How does a binder grip a patch where greasy side chains, exposed backbone and charges lie side by side? Each asks for a different partner, and a polar group buried without one carries a cost. That is the problem on this face of the 10 kDa chaperonin, and our binder is a nanobody. All structures and binding outcomes here come from computation, not measurement.

Target: MKAIGNNIIITPEKVTSEKTKGGLLLVKKDREDIRYTKATIDSVSDDIKGLNKGDQIYYDRHAGNIIEIDKQHFTIIKTQDIVVVL

Starting nanobody: QVQLQESGGGLVQAGSSLRLACAATGSSISSYNVGWYRQAPGKQRGMVAIIDNKGGTLYADSVKGRFTISRDNAKNTVYLQMNSLKPEDTATYYCHAMNFPEGGGLIVLVHYWGQGTQVTVSS

This is the structural model for those sequences.
Amino acid sequence: MKAIGNNIIITPEKVTSEKTKGGLLLVKKDREDIRYTKATIDSVSDDIKGLNKGDQIYYDRHAGNIIEIDKQHFTIIKTQDIVVVL
Amino acid sequence: QVQLQESGGGLVQAGSSLRLACAATGSSISSYNVGWYRQAPGKQRGMVAIIDNKGGTLYADSVKGRFTISRDNAKNTVYLQMNSLKPEDTATYYCHAMNFPEGGGLIVLVHYWGQGTQVTVSS
């Protein structure tokens, strides 16, 4: 699958479960205050230079859109949604 | 083209504060995401704090509550206020700025690094 225009297809980092002091399991994905999320680039538009498949980034989680292709989910962002390239 | 110059590093005792400054010349960095990174000998360069062009911030867990990143676009400068310094904060601190300028139908990742400033925290 190939991104076009200003679009970048990414895989966000999975949320790690943590136990609390009382044994309660806390899942990071339930934390609405986490704005910036680590992700790996899956596809980069040919119009975008300096980014490659496999690069790791932080992006604005509130900006991403989820699409479904062949029963798989993908997250699409734009370059302005990238906070840093690691 | 942007040039970054770090200042404010030095040798301090544990518990002290320092304020690092990253002054940019050449062009405005108001549209850039700007960050501080640090590298101790034998370690990989690690993110410390980032301020994006919308004012949002991201901190490494090891510095949350002690360090504050801020920007002054009128002075074309980004600051790192470092409070309650610990010996493990000893490192070379680098300023980094990045943007995605558009030209000729392309969007190109551009980023700049400063030369670094040494922070040494003695116990």

Numbering runs sequentially along each chain, with no antibody scheme. Each design mutates the template, the best binder so far, and is compared with it.

## Design 1: Leu58 and Ile107

Imagine the nanobody with phenylalanine in place of Leu58 (CDR2) and valine in place of Ile107 (CDR3). How does its affinity compare?

Result: Predicted affinity is lower, and the pose is uncertain. In the template, Leu58 rests against the target's Tyr36 and Tyr58. Ile107 touches the target's Asn6, Ile48 and Thr79 and makes backbone hydrogen bonds with Asp47 and Lys49. A rigid ring or a shortened side chain could each spoil the fit.

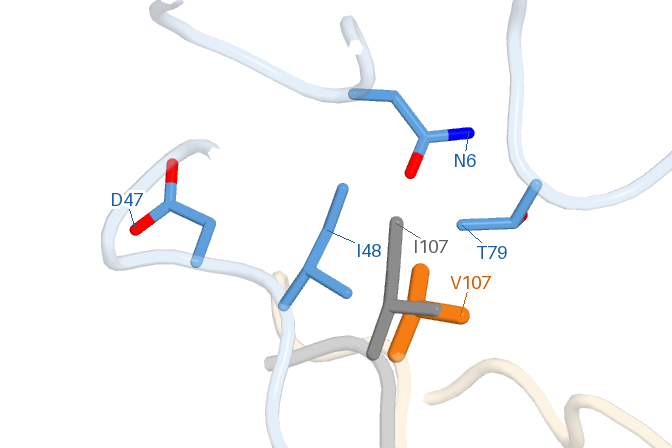
Valine in place of Ile107 near the target's Asn6, Asp47, Ile48 and Thr79, with the old side chain gray, the new one orange and target residues blue. The close-ups each come from a single predicted structure, whose polar contacts are dashed; the discussion ignores those that don't recur across predictions.

## Design 2: Val108 and Leu109

Will isoleucine in place of Val108 and arginine in place of Leu109, both in CDR3, let the binder engage more strongly?

Result: No, far less strongly, by prediction, with no reliable pose. Val108 lies against the target's Lys49, while Leu109 bonds to that lysine's backbone and covers Gly50. Arginine may bring unwelcome positive charge, but the mutations cannot be judged separately.

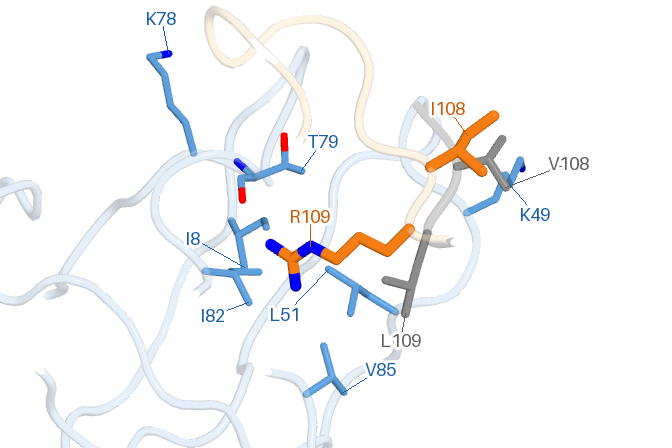
Isoleucine in place of Val108 and arginine in place of Leu109, laid onto the template's pose near the target's Lys49, Leu51 and Val85.

## Design 3: Asn33

In which direction does aspartate in place of Asn33, in CDR1, push binding?

Result: Sharply downward in the prediction, leaving the pose unresolved. Asn33 touches the target's Val83 and hydrogen-bonds to the backbone of Ile82 and Val83. Aspartate is similar in shape but cannot donate a hydrogen bond, so it probably leaves a charge facing carbonyl oxygens.

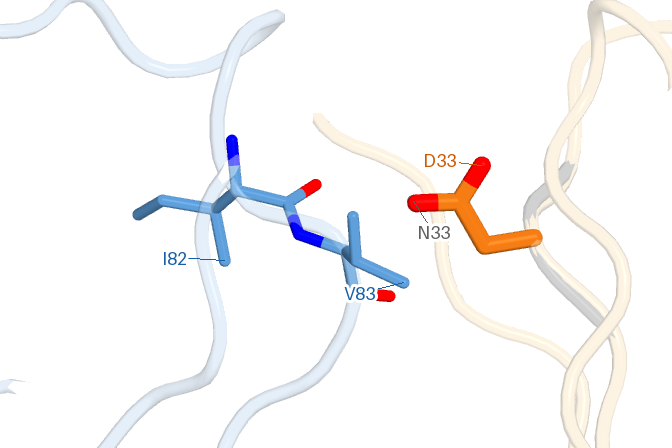
Aspartate in place of Asn33, laid onto the template's pose beside the target's Ile82 and Val83.

## Design 4: Leu58

Does the variant with tyrosine in place of Leu58 gain or lose affinity?

Result: It loses predicted affinity, and its placement is doubtful. The target's Tyr36 and Tyr58 might seem to invite another ring, but the space that leucine fills may not suit a broad, rigid one.

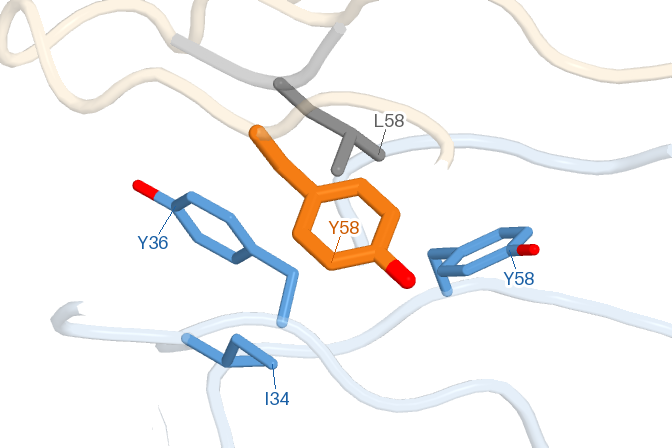
Tyrosine in place of Leu58, with the target's Ile34, Tyr36 and Tyr58.

## Design 5: Gly56 and Val108

Can you tell how binding shifts, if at all, with arginine in place of Gly56 (CDR2) and leucine in place of Val108?

Result: Computed binding shifts far downward, without a dependable pose. Gly56 only grazes the target's Tyr36, so arginine adds bulk and charge where there was no side chain. Leucine might also meet the target's Lys49 differently from valine. Either could be responsible.

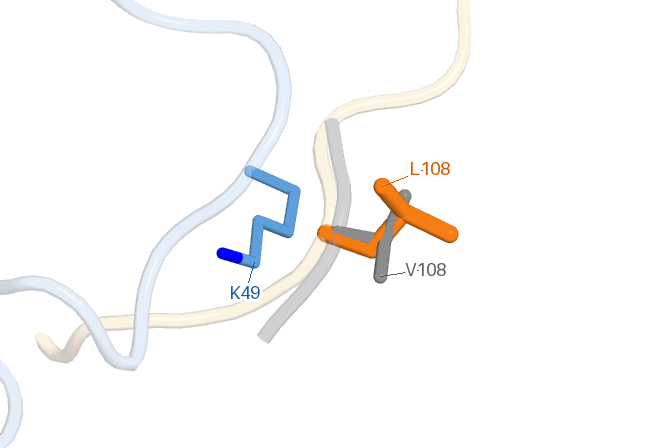
Leucine in place of Val108, laid onto the template's pose beside the target's Lys49.

## Design 6: Asp52 and Leu109

Picture methionine in place of Asp52 (CDR2) and histidine in place of Leu109. How does affinity compare?

Result: It is predicted to be much lower, and the model cannot place the binder confidently. Methionine cannot reproduce Asp52's hydrogen bond to the target's Tyr36, and histidine brings a polar ring where leucine covered the target's Gly50. Both may contribute.

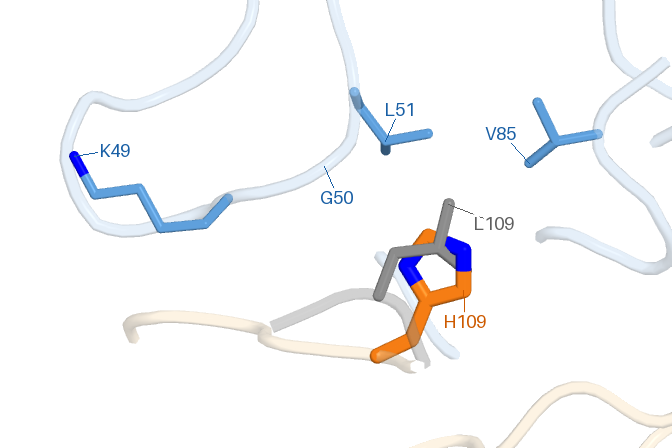
Histidine in place of Leu109, laid onto the template's pose near the target's Lys49, Gly50, Leu51 and Val85.

## Design 7: Val108

Will tyrosine in place of Val108 strengthen the binder's hold?

Result: Yes, the predicted hold is stronger. Tyrosine lies against the target's Lys49, as valine did, so no new partner explains the gain. Plausibly, an aromatic face better suits lysine's long hydrocarbon stem and charged tip. This design becomes the template.

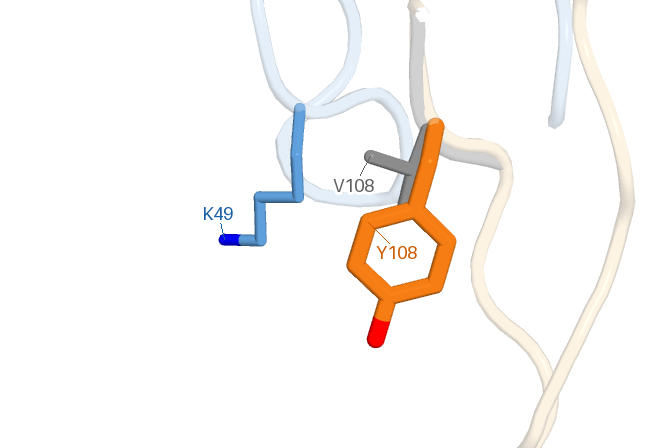
Tyrosine in place of Val108 beside the target's Lys49.

## Design 8: Ile107

Which way does leucine in place of Ile107 push binding?

Result: Steeply downward, as modelled, with an uncertain pose. Leucine has the same atoms but branches one carbon farther out. Isoleucine's shape probably matters for fitting against the target's Asn6 and Ile48 while keeping the backbone aligned with Asp47 and Lys49.

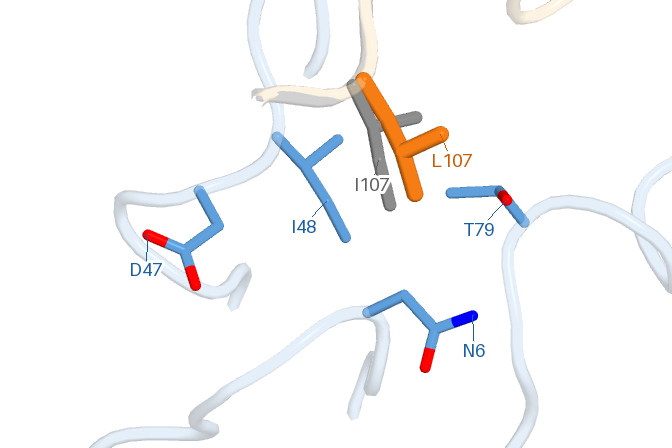
Leucine in place of Ile107 among the target's Asn6, Asp47, Ile48 and Thr79.

## Design 9: Met98 and Phe100

With isoleucine in place of Met98 and aspartate in place of Phe100, both in CDR3, is affinity gained or lost?

Result: Much predicted affinity is lost, and no trustworthy pose emerges. Met98 lies along the target's Val84 and Val85, and Phe100 nestles against Leu51, Thr79 and Ile82. A carboxylate in that largely greasy spot is the likelier culprit, though it is not tested alone.

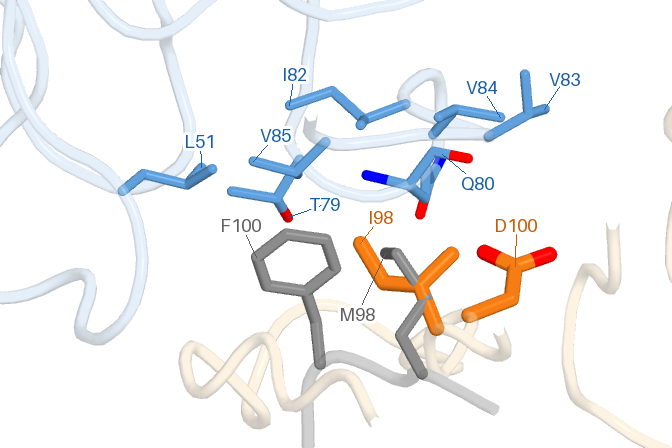
Isoleucine in place of Met98 and aspartate in place of Phe100, near the target's Leu51, Thr79, Ile82, Val84 and Val85.

## Design 10: Leu58

How does binding shift, if at all, with methionine in place of Leu58?

Result: Predicted binding stays about level. Methionine keeps leucine's contacts with the target's Tyr36 and Tyr58, suggesting that a pliable nonpolar chain fits where tyrosine does not. The template keeps leucine.

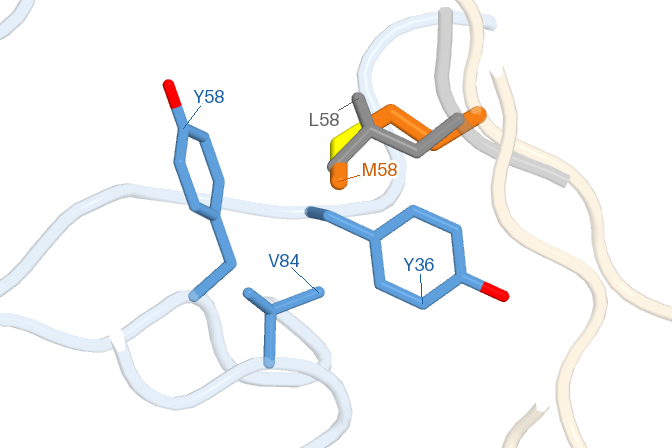
Methionine in place of Leu58, with the target's Tyr36, Tyr58 and Val84.

## Design 11: Met98 and Phe100

Imagine asparagine in place of Met98 and proline in place of Phe100. How does this version compare?

Result: Its expected affinity is far lower, and its pose is unsettled. Asparagine has less reach toward the target's Val84 and Val85. Proline removes the ring that meets the target's Leu51 and Ile82, and constrains the loop. Losing Phe100 is common to this design and design 9, which is suggestive but not decisive.

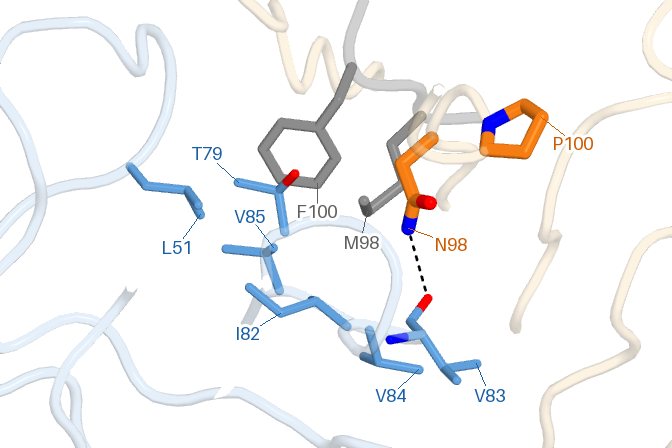
Asparagine in place of Met98 and proline in place of Phe100, near the target's Leu51, Thr79, Ile82, Val84 and Val85.

## Design 12: Leu106

Will lysine in place of Leu106, in CDR3, let the binder engage more strongly?

Result: No, about as strongly, according to the prediction. Like leucine, lysine touches the target's Asp47 and Lys49. It adds a salt bridge to Asp47 but brings its charge close to Lys49, and the effects may cancel. The template is unchanged.

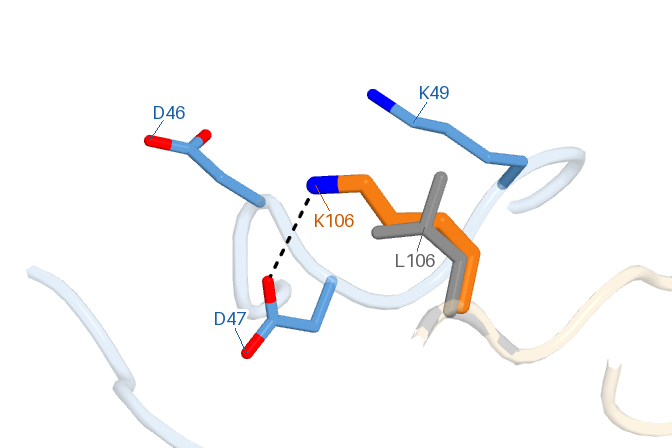
Lysine in place of Leu106 near the target's Asp46, Asp47 and Lys49.

## Design 13: Asp52 and Ile107

In which direction do glutamine in place of Asp52 and aspartate in place of Ile107 push binding?

Result: Far downward in the computation, with no credible pose. Glutamine may disturb the hydrogen bond to the target's Tyr36. Aspartate puts a charge where isoleucine met the target's Ile48, close to acidic Asp47. Since even leucine is poorly tolerated there, position 107 is the stronger suspect.

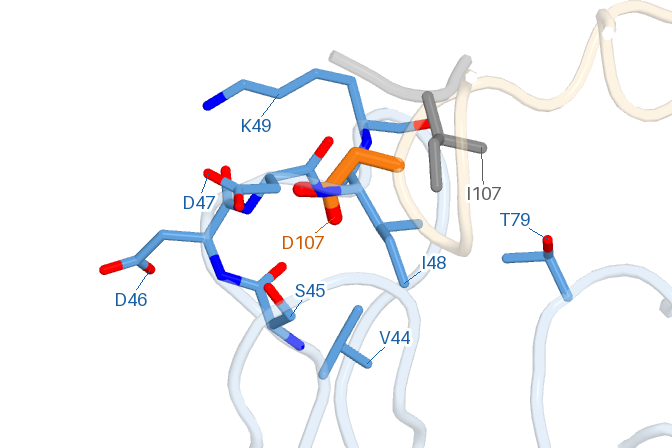
Aspartate in place of Ile107, laid onto the template's pose near the target's Asp46, Asp47, Ile48, Lys49 and Thr79.

## Design 14: Asp52 and Met98

Does the variant with threonine in place of Asp52 and glutamine in place of Met98 gain or lose affinity?

Result: It gains predicted affinity. Threonine gives up the hydrogen bond to the target's Tyr36 and leans on Val83, against which the binder's Asn33 no longer packs. Glutamine keeps methionine's contacts with the target's Val84 and Val85 and adds a hydrogen bond to Val85's backbone. Both plausibly suit a strand offering greasy side chains and open backbone, and they enter the template together.

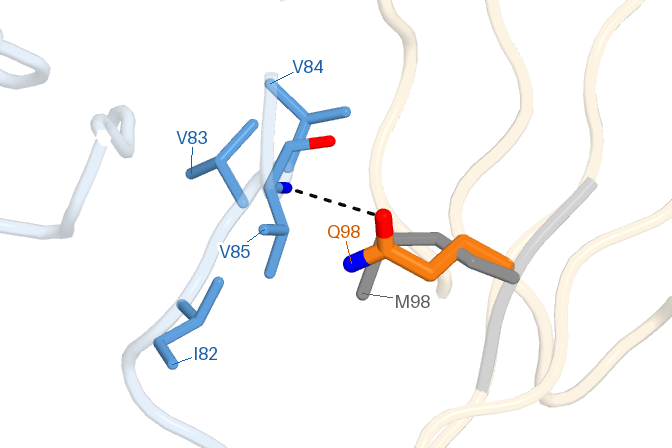
Glutamine in place of Met98 along the target's Ile82, Val83, Val84 and Val85.

## Design 15: Leu106 and His111

Can you say how binding shifts with lysine in place of Leu106 and asparagine in place of His111, in CDR3?

Result: Modelled binding shifts upward. Lysine again forms a salt bridge with the target's Asp47 while sitting near Lys49. His111 only brushes the target's Val85, and asparagine makes no lasting contact. Lysine alone was neutral in an earlier template, so the gain may reflect asparagine, the pairing or the changed background; the contacts do not settle it. Both mutations are carried forward.

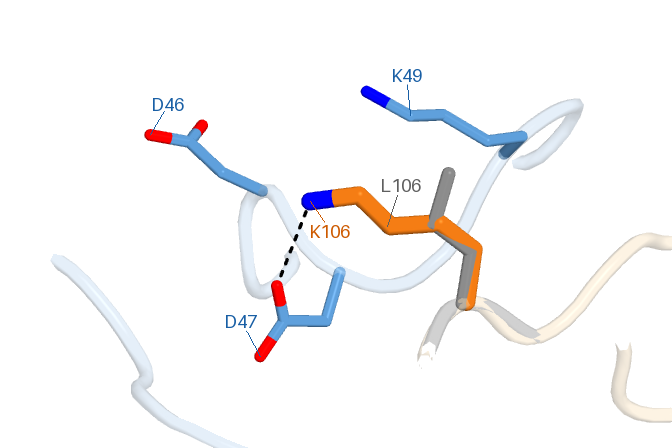
Lysine in place of Leu106 beside the target's Asp46, Asp47 and Lys49.

## Design 16: Gly56 and Leu109

Picture aspartate in place of Gly56 and phenylalanine in place of Leu109. How does affinity compare?

Result: Predicted affinity is lower. Aspartate hydrogen-bonds to the target's Tyr36, which glycine only skims. Phenylalanine keeps leucine's backbone bond to the target's Lys49 and its contacts with Gly50 and Val85, and also reaches Leu51. Elsewhere, however, the binder's Thr52 loses the target's Val83, and Phe100 loses Val85. The new contacts may come at the expense of the overall fit, and the template stands.

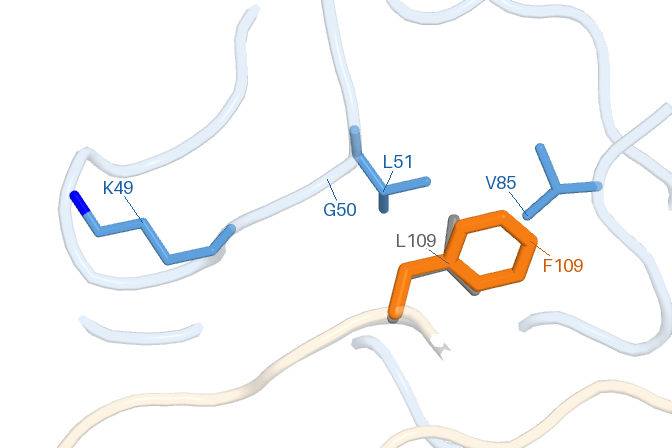
Phenylalanine in place of Leu109 near the target's Lys49, Gly50, Leu51 and Val85.

## What this target wants

The best binder is design 15, carrying Thr52, Gln98, Lys106, Tyr108 and Asn111. It is predicted to bind far better than the starting nanobody, with a moderately confident interface.

Final nanobody: QVQLQESGGGLVQAGSSLRLACAATGSSISSYNVGWYRQAPGKQRGMVAIITNKGGTLYADSVKGRFTISRDNAKNTVYLQMNSLKPEDTATYYCHAQNFPEGGGKIYLVNYWGQGTQVTVSS

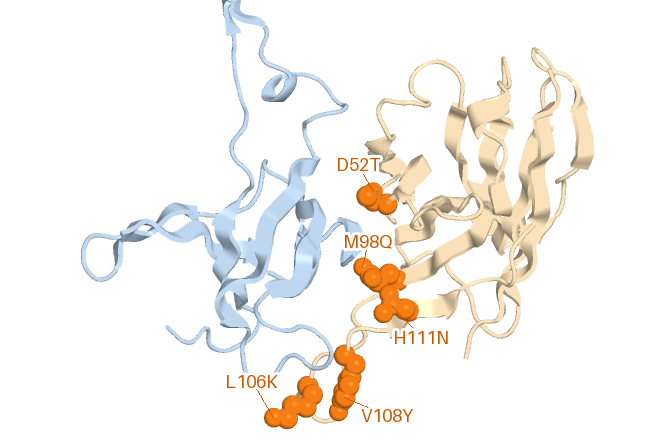
The final complex, with the target pale blue, the binder pale orange and side chains that differ from the start as orange spheres.

The predictions favor a binder that satisfies exposed backbone while covering the nonpolar surface beside it. Along the target's Asp47 to Gly50 loop, that means isoleucine at binder position 107, tyrosine at 108 and leucine at 109, with 107 and 109 supplying backbone hydrogen bonds. Position 106 accepts leucine or lysine.

Along the target's Ile82 to Val85 stretch, they favor the binder's neutral amide at 33, Thr52 together with Gln98, and nonpolar cover from Ile50 and Phe100. Against the target's tyrosines, binder position 58 does best with leucine or methionine.

They argue against aspartate at 33, tyrosine at 58 and even subtle reshaping at 107. Replacing Gly56, Phe100 or Leu109 also looks risky, though that evidence comes only from paired mutations. An added hydrogen bond or salt bridge is no guarantee of better predicted binding when it has an unfriendly neighbor or comes with lost contacts elsewhere.